Substitutions in an antibody Fv directed at a ubiquitin-like domain

The starting design was an antibody Fv that found no well-defined seat on its target, a ubiquitin-like domain-containing protein from a marine sediment metagenome. All structures and binding outcomes described here were predicted by computation, and none was measured.

Target sequence: MAGQPMKVTVDSNMSIYGVFQPPIDIELQEPENTLRGLLKGLSDLCKSVDFISRGEIGSDIQKVLVNDEESYSLDNALHDGDKVTVVVEMAPLGGG

Starting design: VH: QVQLQQSGAELVKPGASVKLSCKASGYSSFHAGVYWVKQRPGQGLEWIGEIITFLNKINFNEKFKSKATLTVDKSSSTAYMQLSSLTSEDSAVYYCTRNGSLDYWGQGTLVTVSA VL: DIQMTQSPASLSVSVGETVTITCRASENIYNALAWYQQKQGKSPQLLVYAASKLEDGVPSRFSGSGSGTQYSLKINSLQSEDFGSYYCQHYYNRPWTFGGGTKLEIK

HC and LC mark the antibody's heavy and light chains, and residues without either label belong to the target. Numbering is sequential along each chain.

The first trial combined HC S28R in CDR-H1 with HC L102V in CDR-H3. Without a reliable pose, neither original residue could be assigned a partner. The variant underperformed the starting design in silico and was dropped. Its placement was also uncertain, so no contact explained the loss.

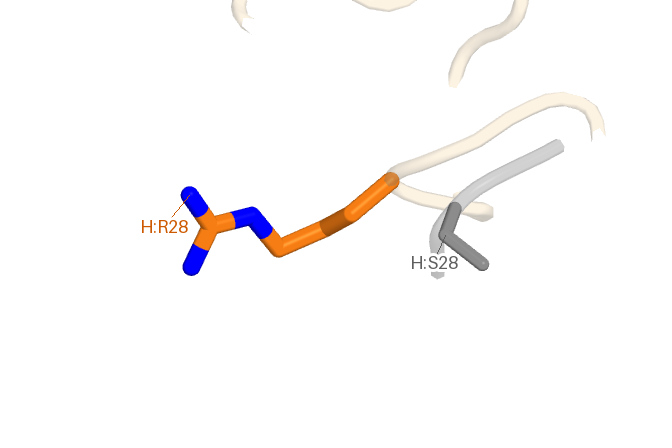
HC S28R, with the old binder laid onto the new pose, the old side chain gray and the new one orange; target residues, blue in close-ups, are too distant to be drawn here. The close-ups each come from a single predicted structure, whose polar contacts are dashed; the description keeps to bonds found in a majority of the models.

The second trial made HC R98H in CDR-H3 of the starting design, where the arginine's contacts were likewise unknown. The substitution was predicted to be deleterious and was not kept. Histidine is shorter and usually uncharged, but the complex remained too poorly defined to show whether either difference mattered.

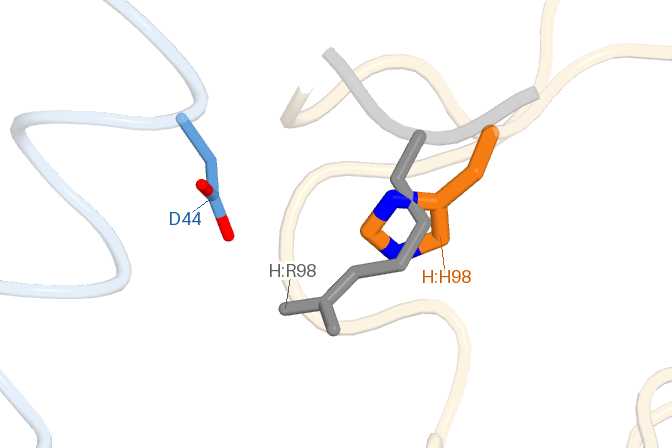
HC R98H with target D44.

In the third trial, HC N99G removed the neighbouring side chain, which also had no assignable contacts. This was expected to enhance affinity, and the variant became the running best. The Fv now took up a definite pose, with HC G99 just grazing D44 on the target's helix. So slight a contact suggested an indirect benefit: glycine may have given the loop the room or backbone freedom to settle against the helix.

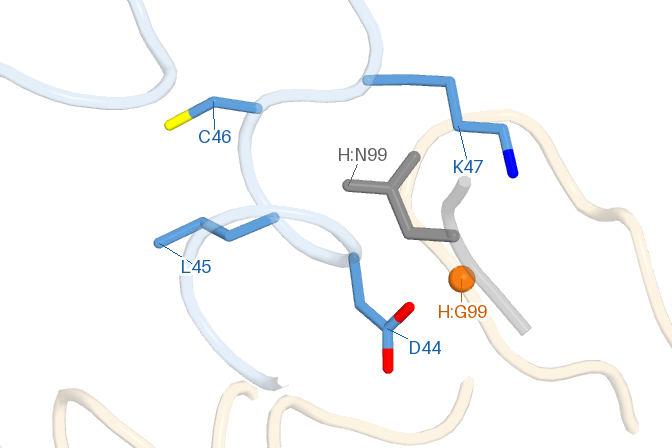
HC N99G with target D44, L45, C46 and K47.

The fourth trial paired HC T53A in CDR-H2 with HC G99F. The threonine had lightly brushed E27, as the glycine had D44. In silico, the pair underperformed the running best by a wide margin and was discarded. The defined pose was lost. A phenyl ring plausibly crowded a site where glycine had done better than asparagine, although the alanine may have contributed.

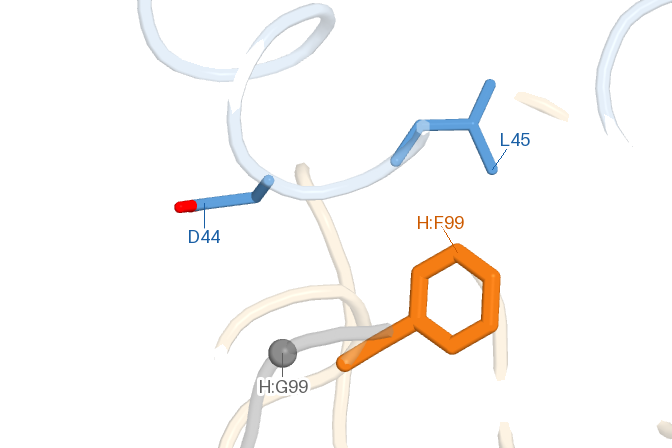
HC G99F with target D44 and L45.

The fifth trial introduced HC F54L in CDR-H2. The phenylalanine had lain against I26, L28, L38, G41 and L42, a hydrophobic patch between strand and helix, while its backbone hydrogen-bonded to that of E27. The change was predicted to be roughly neutral, and phenylalanine stayed. Leucine kept the backbone bond and the packing on I26 and G41 but lost the rest of the patch. New contacts may have compensated, since HC I52 and HC L55 now met L45, and LC D56 met target R54.

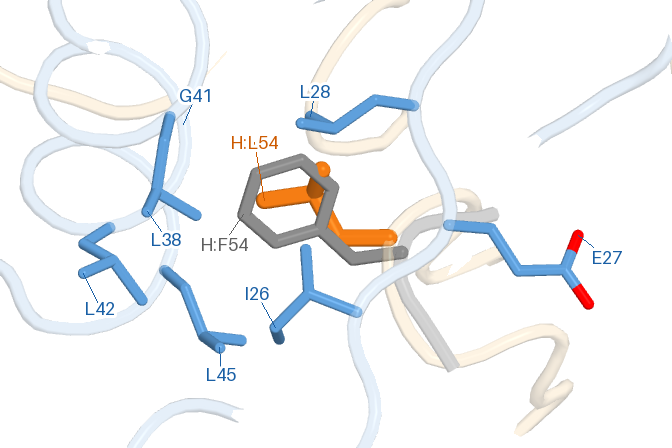
HC F54L with target I26, E27, L28, L38, G41, L42 and L45.

The sixth trial joined HC D103E in CDR-H3 to LC Y30F in CDR-L1. The aspartate had formed a salt bridge with K47, whereas the tyrosine had no consistent partner. This variant outperformed the running best in silico, and both substitutions were carried forward. In a shifted pose, HC E103 kept the salt bridge and also packed against K47, LC F30 reached target L93, and HC L55 moved from I24 to V19 and L45. Glutamate's extra methylene may have suited the long lysine side chain, but neither substitution could be credited alone.

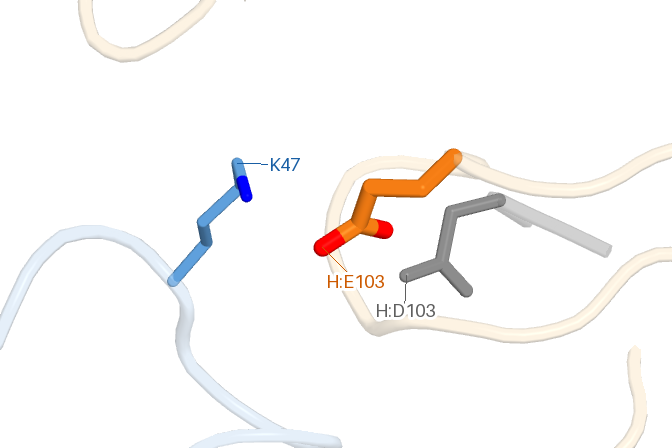
HC D103E with target K47.

HC Y35I in CDR-H1 and LC Y92P in CDR-L3 made up the seventh trial. HC Y35 had only skimmed L45, while LC Y92 had rested against Y17. Together they were expected to reduce affinity sharply, and neither was retained. No dependable pose emerged. Proline may have distorted the LC loop, or the HC tyrosine may have been supporting the shape of the binding site.

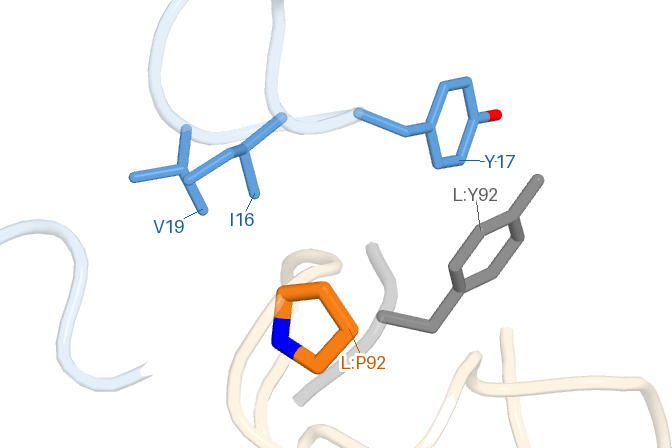
LC Y92P with target I16, Y17 and V19.

The eighth trial combined HC L55I with HC E103K. The leucine had packed against V19 and L45, and the glutamate had lain along K47 in a salt bridge. The pair was predicted to be strongly deleterious, so the running best stood. The Fv could no longer be placed reliably. Repulsion between the new lysine and K47 was a likely cause, though the branching of isoleucine close to the backbone could also have disturbed packing.

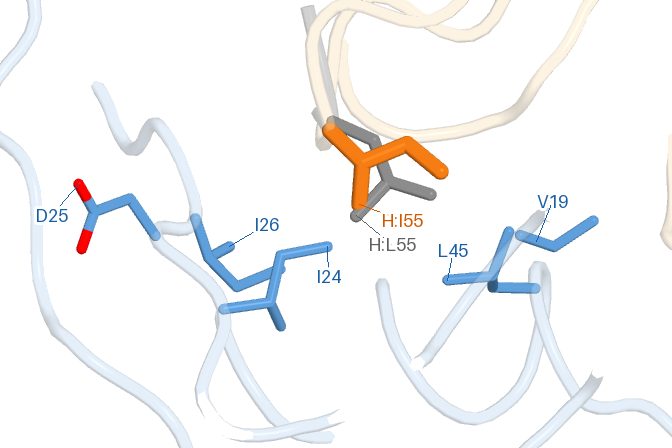
HC L55I with target V19, I24, D25, I26 and L45.

In the ninth trial, HC S101Q accompanied LC Y92G. The serine had sat against K47 and the tyrosine against Y17. The variant far outperformed the running best in silico and replaced it. HC Q101 hydrogen-bonded to the backbone of L45 and K47, at the end of the helix, where exposed carbonyls can accept bonds from an amide. LC G92 hardly met Y17 and G18, but LC F30 and LC A32 now packed against Y17, and the backbone of LC N93 hydrogen-bonded to it. HC L55 lost contact with V19. Glutamine's reach and the space freed around Y17 may both have helped, in unknown proportions.

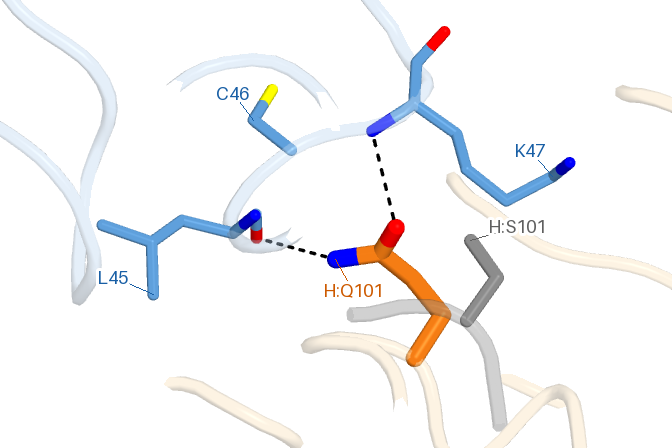
HC S101Q with target L45, C46 and K47.

The tenth trial made HC A32G and HC F54S. The alanine, in CDR-H1, had packed against G41, D44 and L45, with a backbone hydrogen bond to D44. The phenylalanine had covered its hydrophobic patch, by now including L45, and bonded to the E27 backbone. A large reduction in affinity was predicted, and the variant was set aside. Its pose was unresolved. Both substitutions removed nonpolar surface facing the helix, which probably left too little to seat the HC.

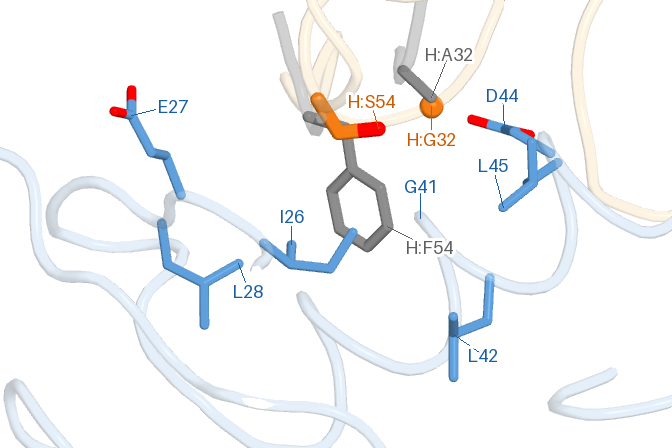
HC F54S and HC A32G with target I26, E27, L28, G41, L42, D44 and L45.

HC F54L recurred in the eleventh trial, this time with LC Y91W. The phenylalanine had occupied the same patch, and the tyrosine had made only glancing contact with Y17 and G18. The combination underperformed badly in silico and was not adopted. It had no settled placement. The earlier neutrality of leucine cast suspicion on the bulky tryptophan, but the interface had since changed, and the phenyl ring may have become more important.

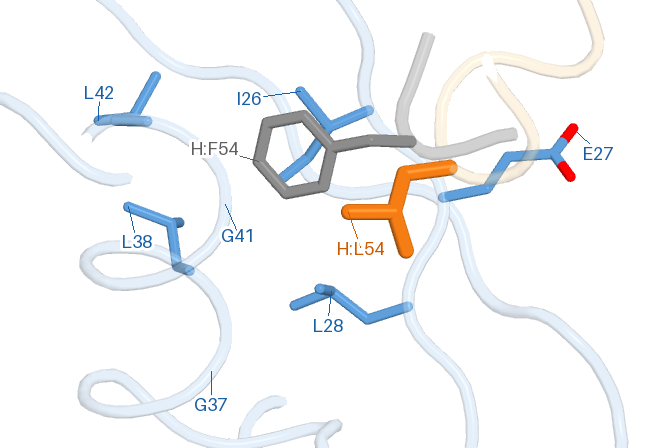
HC F54L, with the variant laid onto the earlier design's pose, beside target I26, E27, L28, G37, L38, G41 and L42.

The twelfth trial, HC R98D, replaced an arginine that had marginally touched D44. It was predicted to be deleterious, and arginine was kept. The aspartate made no persistent contact, although LC Y91 gained packing on V19. Since histidine had also done worse here, arginine may have supplied a useful positive charge near D44 or supported the base of CDR-H3.

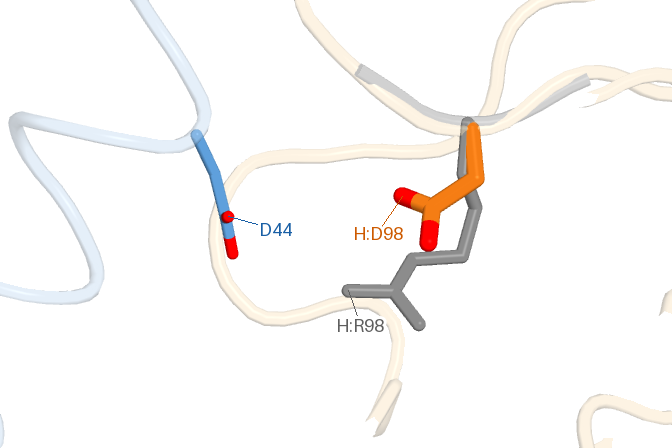
HC R98D with target D44.

The thirteenth trial was HC G100F, at a glycine whose backbone had hydrogen-bonded to that of D44. Affinity was expected to fall steeply, leaving the running best unchanged. The new ring packed against V19 and L45, but the pose shifted. HC F54 lost L38 and L45, and HC Q101 lost its bond to the L45 backbone. The added bulk apparently displaced contacts worth more than those it made.

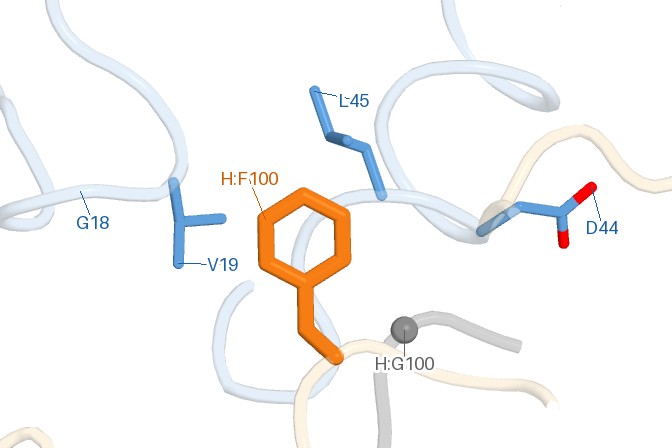
HC G100F with target G18, V19, D44 and L45.

In the fourteenth trial, LC F30N exchanged a ring that had leaned on Y17 for a small amide. The prediction was essentially neutral, and phenylalanine remained. Asparagine also packed against Y17, suggesting that this contact did not require an aromatic side chain.

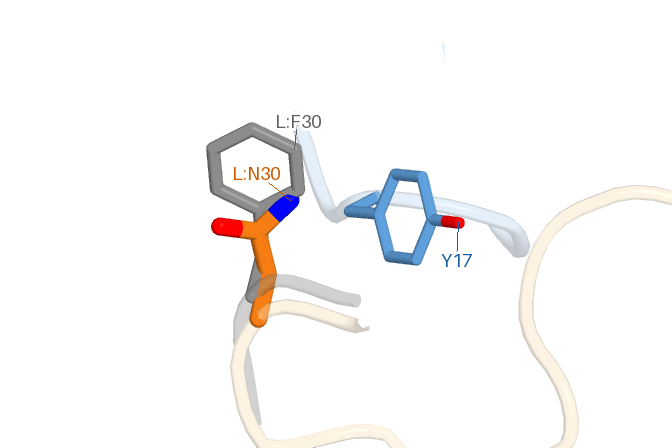
LC F30N with target Y17.

The fifteenth trial applied HC T53K to the threonine that had brushed E27. It was predicted to be beneficial and became part of the running best. Lysine itself still scarcely touched E27. Elsewhere, HC H31 gained packing on L28 and a hydrogen bond to the Q29 backbone, and framework residue HC K74 bonded to the E30 backbone, while HC A32 lost its packing on D44. Attraction to this acidic stretch or a small loop adjustment may have been responsible, as the lysine's own contacts did not explain the gain.

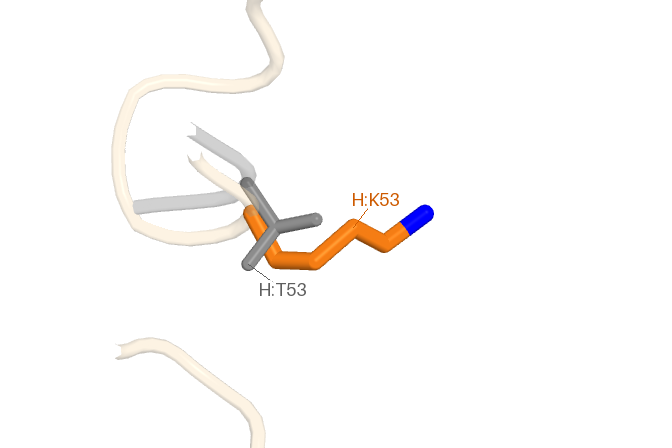
HC T53K, with no target residue close enough to be drawn.

That variant was the best overall, carrying HC T53K, HC N99G, HC S101Q, HC D103E, LC Y30F and LC Y92G. It far outperformed the starting design in silico and had a confidently predicted interface.

Final design: VH: QVQLQQSGAELVKPGASVKLSCKASGYSSFHAGVYWVKQRPGQGLEWIGEIIKFLNKINFNEKFKSKATLTVDKSSSTAYMQLSSLTSEDSAVYYCTRGGQLEYWGQGTLVTVSA VL: DIQMTQSPASLSVSVGETVTITCRASENIFNALAWYQQKQGKSPQLLVYAASKLEDGVPSRFSGSGSGTQYSLKINSLQSEDFGSYYCQHYGNRPWTFGGGTKLEIK

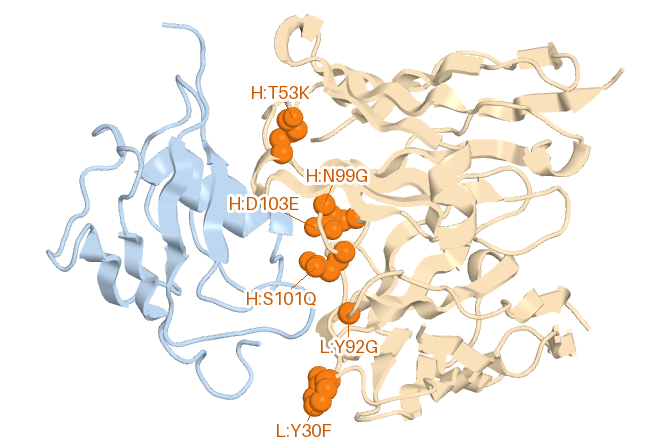
The whole final complex, with the target pale blue, the binder pale orange and side chains that differ from the start as orange spheres.

The predictions favored a binder that covered the patch of I26, L28, L38, G41, L42 and L45 with a large hydrophobic side chain. HC F54 did this, aided by HC L55, and leucine matched it only in an earlier background. Polar contacts ringed the patch: HC Y27 and the backbones of HC G33 and HC G100 bonded to D44, HC N56 to E27, and HC S29 and HC H31 to E32. At the end of the helix, the favored design offered a long amide at HC 101 and met K47 with acid. Glutamate at HC 103 served that role earlier, although the final model's salt bridge came from LC E55. Y17 was held by LC F30, LC A32 and LC N93, with glycine at LC 92 and either phenylalanine or asparagine acceptable at LC 30.

The predictions also favored lysine at HC 53, arginine at HC 98 and glycine at HC 99 and HC 100. They argued against bulk at HC 100 and against histidine or aspartate at HC 98. Less firmly, because these substitutions came in pairs, they disfavored a ring at HC 99, a small polar residue at HC 54, a positive charge at HC 103, tryptophan at LC 91 and proline at LC 92.